Scientist: The target is a glycosyltransferase from Bacillota, possibly just one domain of it.

Target sequence: MKKAPLISIVLPIYNIENYLRVCMDSILNQTYSNLEIIMVDDGSTDKCSMICDEYMKMDKRIIVYHKKNGGLSDARNYGISRARGEYIACIDPDDYVDRDYIEYLFSLIEKYGTKMSLCQSIVHYDSGKTLNRGLEQNDECMGSEECLKKCCIMM

Starting minibinder: MFPLIFKKDLEDFDFFLKFKIDGYYMIFFISKDPAEVFYFDENGKFIKEKEFKFSSKEAREKFKKALKRIEKEVEKEKR

Predicted structure:
């Protein structure tokens, strides 16, 4: 009865030509189909620009933006500000995700009524190292002074 | 950055890369009012969320610039 909401996947892309295709193929193979896929090429100097345009031609859900290099957060925010989905999924384009990644993450949001969820992912390197990242949700709120203080210390 | 899904607000977002500070990774949403920060451990497990307000638009812009500088330094060392 309930419709699956549109989820916008935002990919900040910069000089990762050796990983981008693996990432994109994993995204196109998702069991959750109601996706907008936003590839933000942050001024890449390698083949990433060409690869982005190739994928846009293969799947109508893909939107490509090419911009001058501004850094990872600038590219990510560029894509988020243009996203039409009710939810935003942020995926690192030098990684890949399991076939049910989006479906699982969204199921956690629905199950726990939270505004954010993280997914455990496995990253394979040429060295054969595998990384798992834990996922738990929490909607607790805390005062802002501790965060500002820590950031000032870092700066 | 850890993969995540979140509900989009109608307001502008600044979404910044995690920083490892005192054993935490942090994701900032500083265009919100109040601004929010999410803390994660090194394995990506959620620890806590905090809110804070900037005293002015100028303070917010200075904070954004500082985060972007830190992000670039981290990217150079890691990538």
């Amino acid at each position: 009865m309930k419709k699956a909401p549109l989820i916008s996947i935002v990919l900040p892309i910069y000089n990762i030509e050796n990983y981008l295709r693996v990432c994109m193929d994993s995204i196109l193979n998702q069991t959750y189909s109601n996706l907008e896929i936003i590839m933000v090429d942050d001024g890449s100097t390698d083949k990433c620009s060409m690869i982005c345009d190739e994928y846009m031609k293969m799947d109508k859900r893909i939107i490509v933006y090419h911009k001058k290099n501004g850094g990872l957060s600038d590219a990510r925010n560029y894509g988020i500000s243009r996203a039409r989905g009710e939810y935003i999924a942020c995926i690192d384009p030098d990684d890949y995700v399991d076939r049910d990644y989006i479906e699982y993450l969204f199921s956690l949001i629905e199950k726990y009524g939270t505004k954010m969820s993280l997914c455990q992912s496995i990253v394979h390197y040429d060295s054969g190292k595998t990384l798992n990242r834990g996922l738990e949700q929490n909607d607790e709120c805390m005062g802002s002074e501790e965060c500002l203080k820590k950031c000032c210390i870092m700066m | 950055m850890f993969p995540l899904i979140f509900k989009k607000d109608l307001e502008d977002f600044d979404f910044f890369l995690k920083f490892k500070i005192d054993g935490y990774y942090m994701i900032f949403f500083i265009s919100k009012d109040p601004a929010e920060v999410f803390y994660f451990d090194e394995n990506g497990k959620f620890i806590k969320e905090k809110e804070f307000k900037f005293s002015s638009k100028e303070a917010r812009e200075k904070f954004k610039k500082a985060l972007k500088r830190i992000e670039k330094e981290v990217e150079k060392e890691k990538r």

All structures and effects on binding discussed here are computed predictions, not laboratory measurements.

What does Ile70Glu, in the binder's helix, do?

Colleague: Predicted binding is about the same, so the starting design remains the parent sequence. Ile70 only grazes the target's Met155, which may leave little to lose. The glutamate variant cannot be placed reliably, so its contacts are unknown.

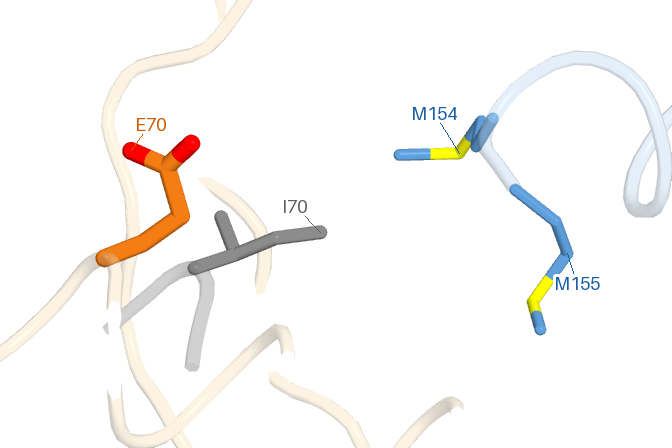
Ile70Glu near target Met154 and Met155, with the old side chain gray, the new one orange and target residues blue. Dashes in these pictures mark polar contacts in a single prediction; the text goes by what most predictions agree on, which may be fewer bonds.

Scientist: What about Pro3Leu in the first strand, with Gly44Ala in a loop?

Colleague: Predicted binding is stronger, and both enter the parent sequence. Leu3 keeps proline's contact with target Tyr101 and backbone hydrogen bond to Cys119, and also reaches Ile91, Val97 and Ser121. Where Gly44 brushes target Leu118, Ala44 rests against Cys119 and Gln120. The binder shifts, and its Met1 gains a backbone bond to target Ser121. Leucine plausibly fills a hydrophobic patch better, but this step cannot separate the substitutions.

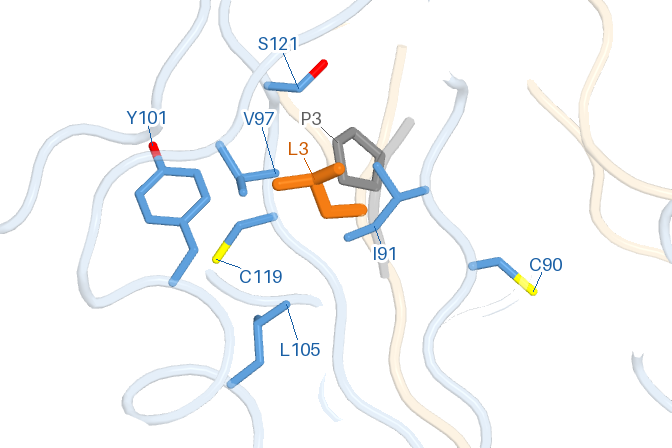
Pro3Leu among target Ile91, Val97, Tyr101, Cys119 and Ser121.

Scientist: And Met1Ser, at the binder's N-terminus?

Colleague: It leaves predicted binding essentially unchanged and is not kept. Serine retains the contact with target Asp92 and the backbone bond to Ser121, while adding hydrogen bonds to Asp92 and Asp95. These may merely replace bonds to water.

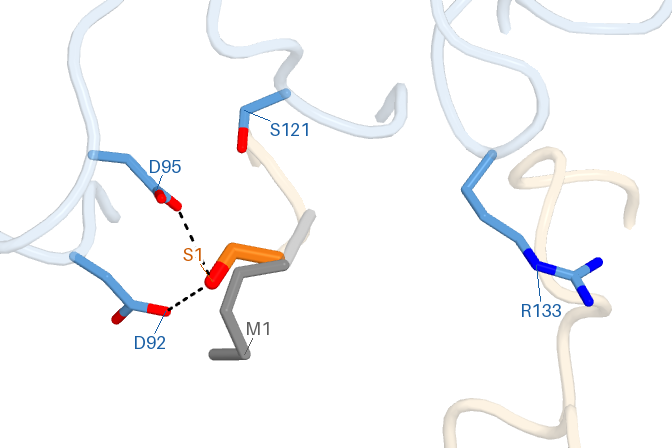
Met1Ser beside target Asp92, Asp95 and Ser121.

Scientist: How does Phe40Ala in the fourth strand fare, alongside the loop substitution Glu42Gln?

Colleague: Predicted binding is much weaker, so both are dropped. In the parent sequence, Phe40 lies against target Leu118, Cys152 and Met154, and the backbone of binder Glu42 bonds to target Gln120. The variant has no dependable placement. Losing the ring's hydrophobic surface is a likely cause, though Glu42Gln may contribute.

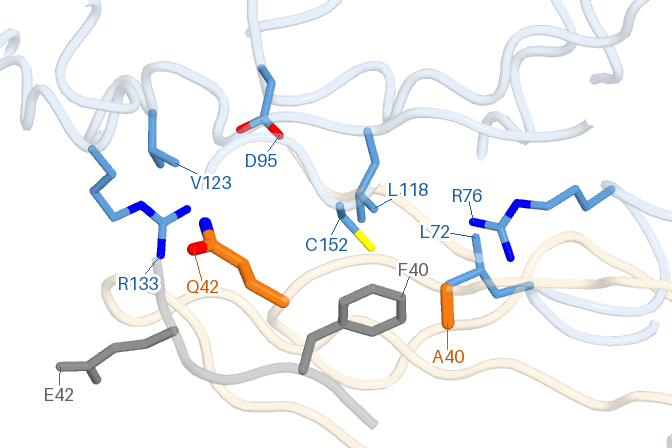
Phe40Ala and Glu42Gln overlaid on the parent sequence's pose, with target residues including Leu118 and Cys152.

Scientist: What comes of Lys7Thr in the first strand, plus Phe13Glu in the following loop?

Colleague: Far weaker predicted binding, and the parent sequence stands. Lys7 forms a salt bridge with target Glu86, leans on Tyr87 and pairs with the backbone of Lys115. Binder Phe13 covers target Ile80. The new arrangement is uncertain, but removing the positive charge or putting a carboxylate beside isoleucine could each be costly.

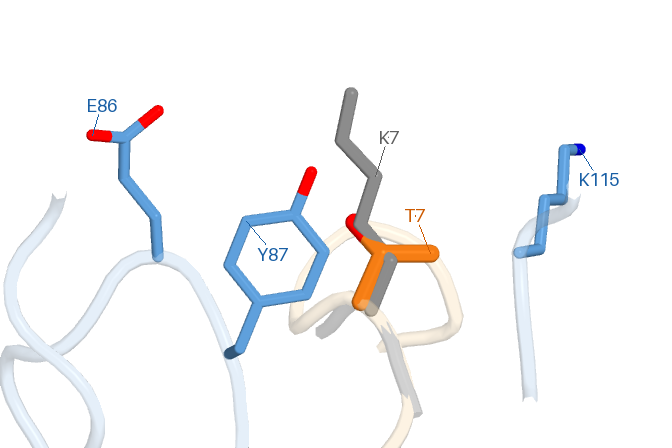
Lys7Thr with target Glu86, Tyr87 and Lys115.

Scientist: What does Phe16Lys do in the second strand?

Colleague: It makes predicted binding much weaker and is discarded. Phe16 touches target Ser73, while the lysine variant finds no clear position. That modest contact does not explain so large a loss.

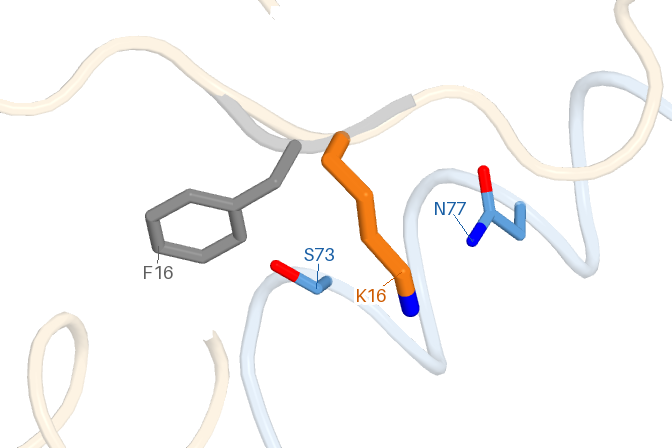
Phe16Lys near target Ser73 and Asn77.

Scientist: Suppose Met1Ser is paired with Phe46Glu, in a binder loop?

Colleague: Predicted binding is weaker, and neither stays. Met1 contacts target Asp92 and Ser121, and binder Phe46 sits against target Met154; the variant's contacts are unresolved. Since Met1Ser alone is neutral in this parent sequence, suspicion falls on trading a hydrophobic ring for a charge.

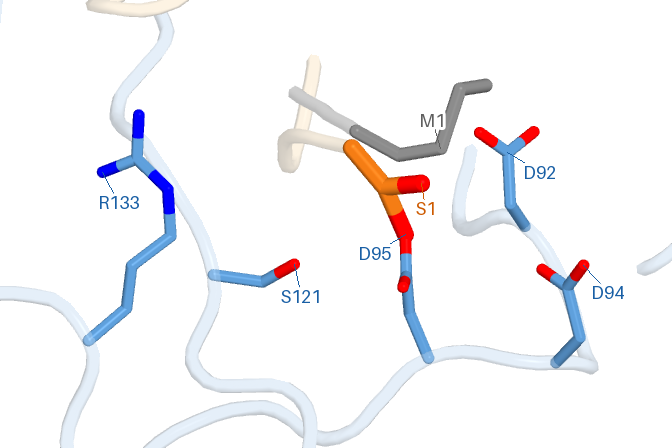
Met1Ser with target Asp92, Asp94, Asp95 and Ser121.

Scientist: How about Lys18Gln, in the second strand?

Colleague: Predicted binding becomes much stronger, and this is now the parent sequence. Lys18 has no steady partner, and Gln18 only skims target Arg76 and Cys90. The neighbors rearrange, however. Binder Phe15 moves to target Ser73, while binder Phe16 takes over its contact with target Arg76 and backbone bond to Asn77. Binder Lys7 and Leu10 also gain packing against target Lys115. Removing a positive charge near the arginine may let the strand settle differently.

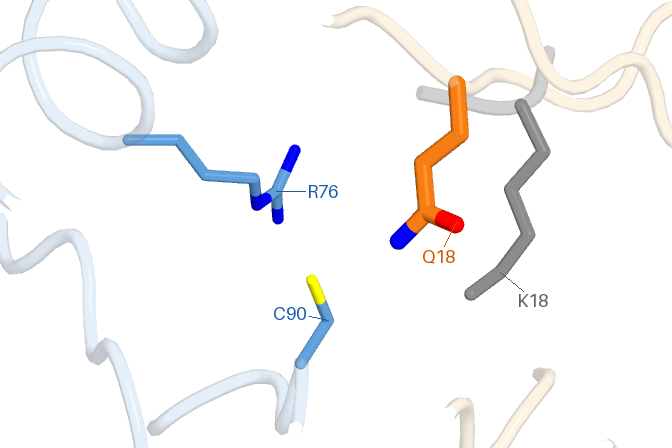
Lys18Gln beside target Arg76 and Cys90.

Scientist: On that background, what happens with Phe16Lys and Phe40Tyr together?

Colleague: The pair gives far weaker predicted binding and is set aside. Phe16 now covers target Arg76, Ile80 and Cys90, and binder Phe40 meets target Leu118. No trustworthy pose emerges for the variant. Lysine probably suits that partly hydrophobic, positively charged patch poorly, and the tyrosine's own effect cannot be read here.

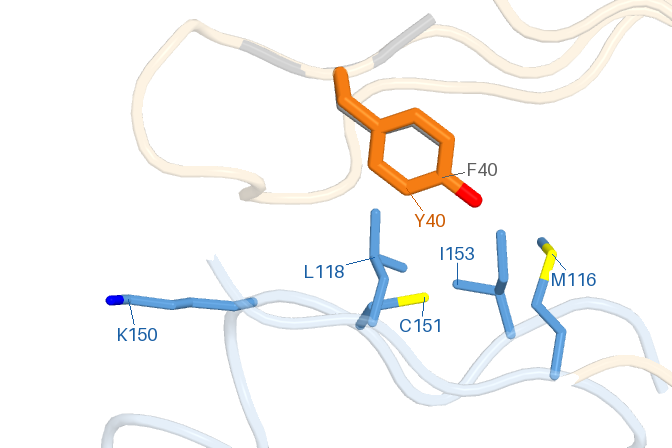
Phe40Tyr overlaid on the parent sequence's pose, near target Met116, Leu118 and Cys151.

Scientist: And Lys7Val alone?

Colleague: Predicted binding is much weaker, so lysine stays. Valine preserves the packing against target Tyr87 and Lys115 and the backbone bond, but cannot form the salt bridge to Glu86. That suggests the charge matters, although binder Leu10 and Phe15 also lose contacts.

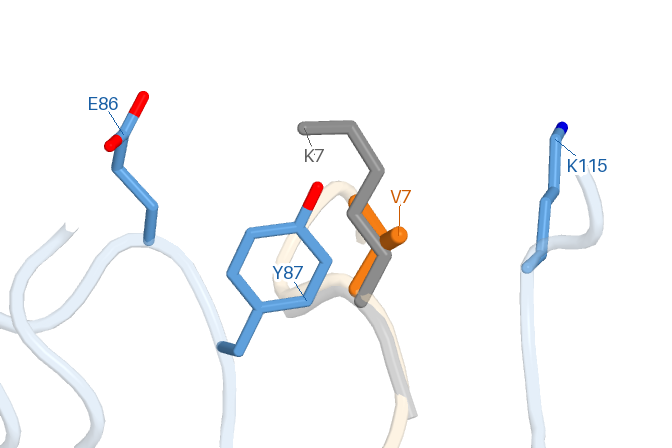
Lys7Val with target Glu86, Tyr87 and Lys115.

Scientist: What about Leu3Asn with Ile5Trp, both in the first strand?

Colleague: This step leaves predicted binding far weaker, and neither is retained. Leu3 contacts target Val97 and Tyr101, while binder Ile5 nestles among target Tyr87, Ala89, Ile102, Leu105 and Ile109. The variant's position is unclear. Asparagine may be too polar for its site, tryptophan too bulky, or both.

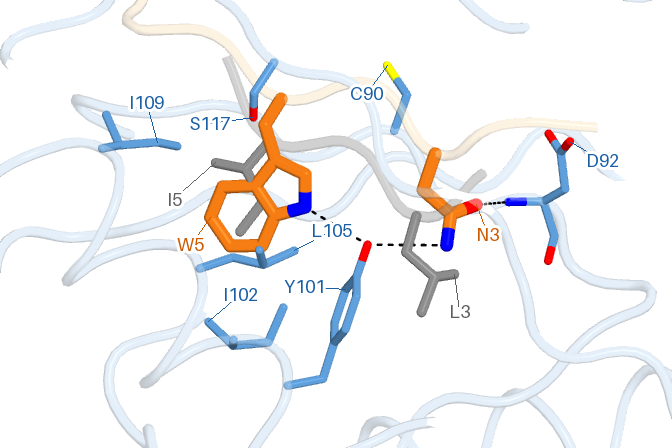
Leu3Asn and Ile5Trp among target Tyr101, Ile102, Leu105 and Ile109.

Scientist: What is the effect of Phe38Tyr, in the fourth strand?

Colleague: Weaker predicted binding, so the parent sequence is unchanged. Tyrosine keeps phenylalanine's contact with target Met154 and adds Met116, but binder Leu10 and Phe15 lose packing. The hydroxyl may be awkward to accommodate beside nonpolar methionines.

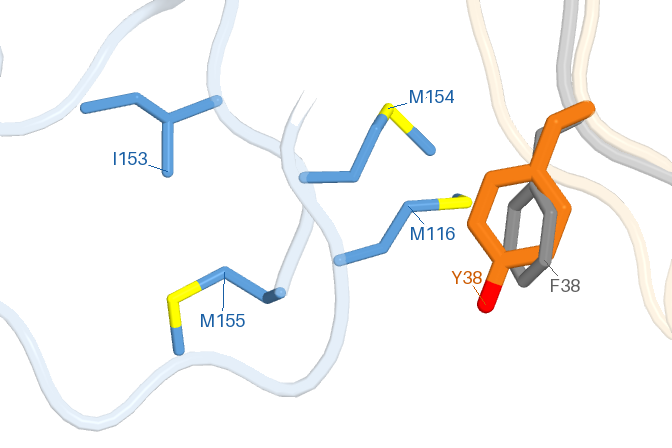
Phe38Tyr near target Met116 and Met154.

Scientist: How does Leu3Ala compare?

Colleague: Predicted binding is much weaker, and leucine is retained. Alanine still touches target Tyr101 and bonds to the Cys119 backbone, but no longer reaches Val97. The binder shifts, and its Leu10, Phe15 and Glu75 lose contacts. This single substitution supports the idea that position 3 needs a sizable hydrophobic side chain.

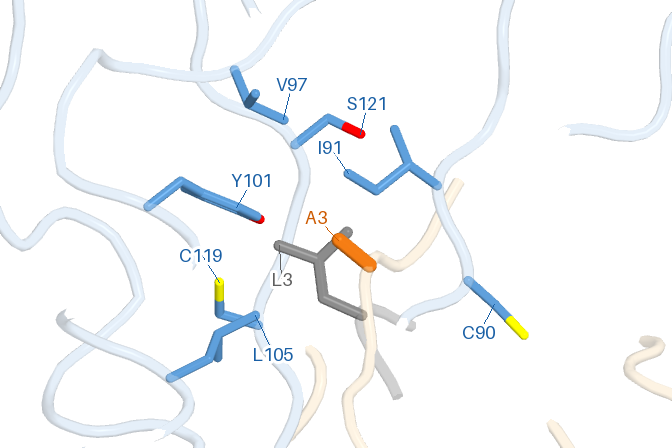
Leu3Ala among target Ile91, Val97, Tyr101 and Cys119.

Scientist: And Lys7His, combined with Glu49Ile in the fifth strand?

Colleague: Together they make predicted binding far weaker, and both are dropped. Histidine touches target Glu86, Tyr87 and Lys115, but is usually uncharged and loses the salt bridge, echoing valine. Neither residue at binder position 49 has a steady target contact. Elsewhere, binder Leu4, Phe13 and Phe38 lose packing, while target Lys150 gains a salt bridge to binder Glu36 but sits near the like charge of binder Lys32. The lost bridge is thus only one possible cause.

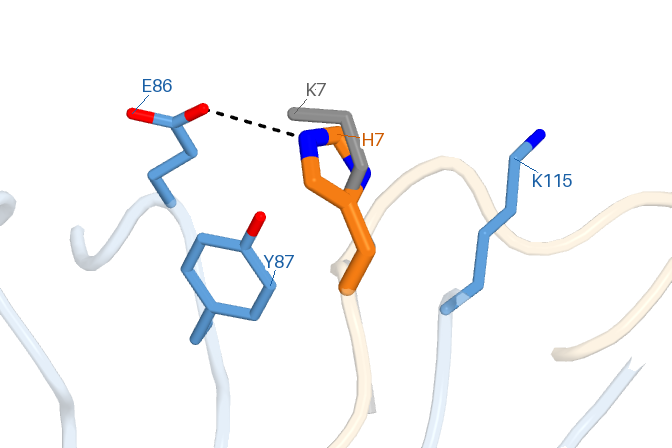
Lys7His with target Glu86, Tyr87 and Lys115.

Scientist: What does Phe6Ile do in the first strand?

Colleague: Predicted binding comes out much weaker, so phenylalanine remains. Isoleucine keeps the backbone bond to target Ile88 and the contact with Met116, but loses the packing against Ile88. Binder Leu4, Leu10 and Phe15 also shed contacts. The ring seems to span a gap that a shorter, branched side chain cannot.

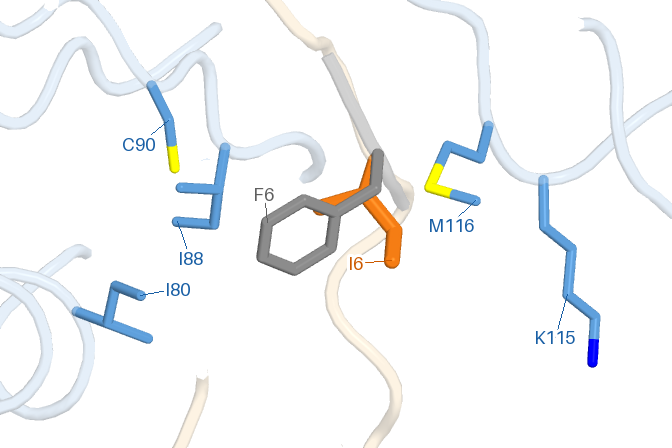
Phe6Ile near target Ile88 and Met116.

Scientist: How about Leu10Ile in the loop after that strand, with Ile47Leu in the fifth strand?

Colleague: Predicted binding is stronger, and both join the parent sequence. Ile10 keeps leucine's contact with target Lys115 and adds Met116. Binder position 47 has no lasting target contact before or after. The added packing may explain the gain, though an indirect effect of Leu47 cannot be excluded.

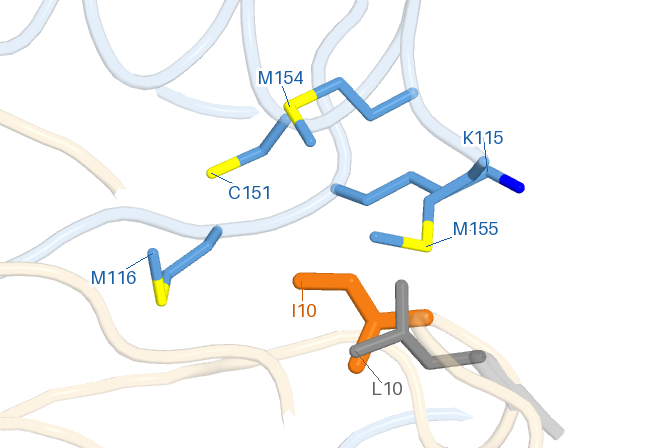
Leu10Ile beside target Lys115 and Met116.

Scientist: What does Met1Ser do in this parent sequence?

Colleague: Here predicted binding is weaker, so methionine stays. Serine exchanges packing against target Asp92 for a hydrogen bond to it, and adds a backbone bond to Ser121. In the earlier neutral step that packing survives, which may account for the difference. In neither case do extra hydrogen bonds bring a predicted gain.

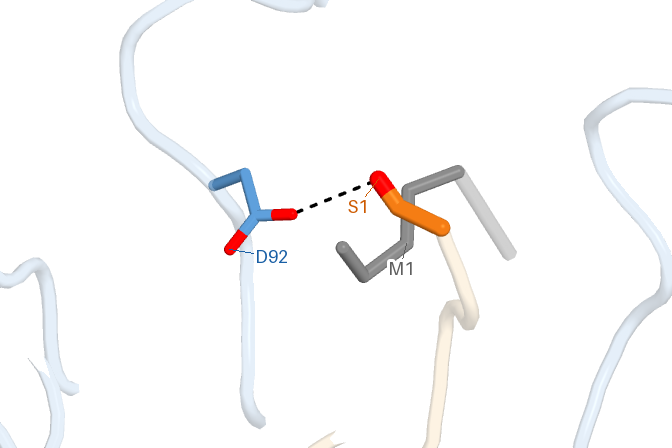
Met1Ser beside target Asp92.

Scientist: Which design is best overall?

Colleague: The one carrying Pro3Leu, Leu10Ile, Lys18Gln, Gly44Ala and Ile47Leu. Its predicted binding is much stronger than the starting design's, and its interface is modelled with confidence.

Final sequence: MFLLIFKKDIEDFDFFLQFKIDGYYMIFFISKDPAEVFYFDENAKFLKEKEFKFSSKEAREKFKKALKRIEKEVEKEKR

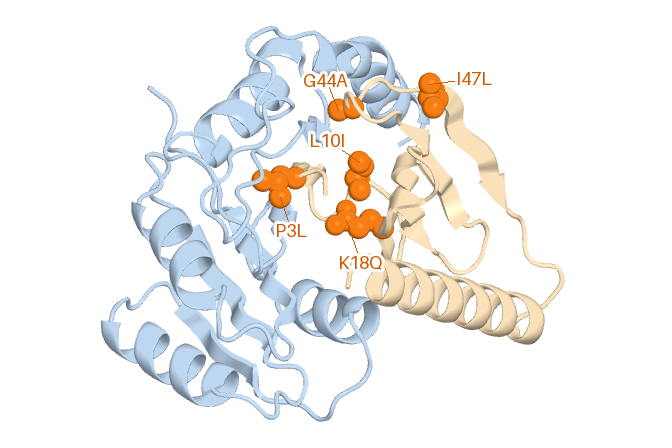
The final complex, with the target pale blue, the binder pale orange and side chains that differ from the start as orange spheres.

Scientist: So what does this target want from a binder?

Colleague: The predictions favor a strand, binder residues 3 to 7, whose backbone pairs with the target on both sides. It needs a large aliphatic residue such as Leu3 against target Val97 and Tyr101, and Ile5 in the hydrophobic pocket around target Ile102 and Leu105. Aromatic Phe6 spans target Ile88 and Met116, and positively charged Lys7 pairs with target Glu86.

Beyond that strand, they favor the binder's aromatic Phe16 and neutral Gln18 near target Arg76. Hydrophobic packing from binder Ile10 onto target Met116, and from binder Phe40 and Ala44 onto target Leu118, also appears useful, though that evidence comes from paired substitutions.

They argue against lysine at binder positions 16 and 18, smaller side chains at 3 and 6, losing the charge at 7, a hydroxyl on Phe38 and, probably, a charge replacing Phe46. Added hydrogen bonds at position 1 offer no predicted advantage over methionine's packing.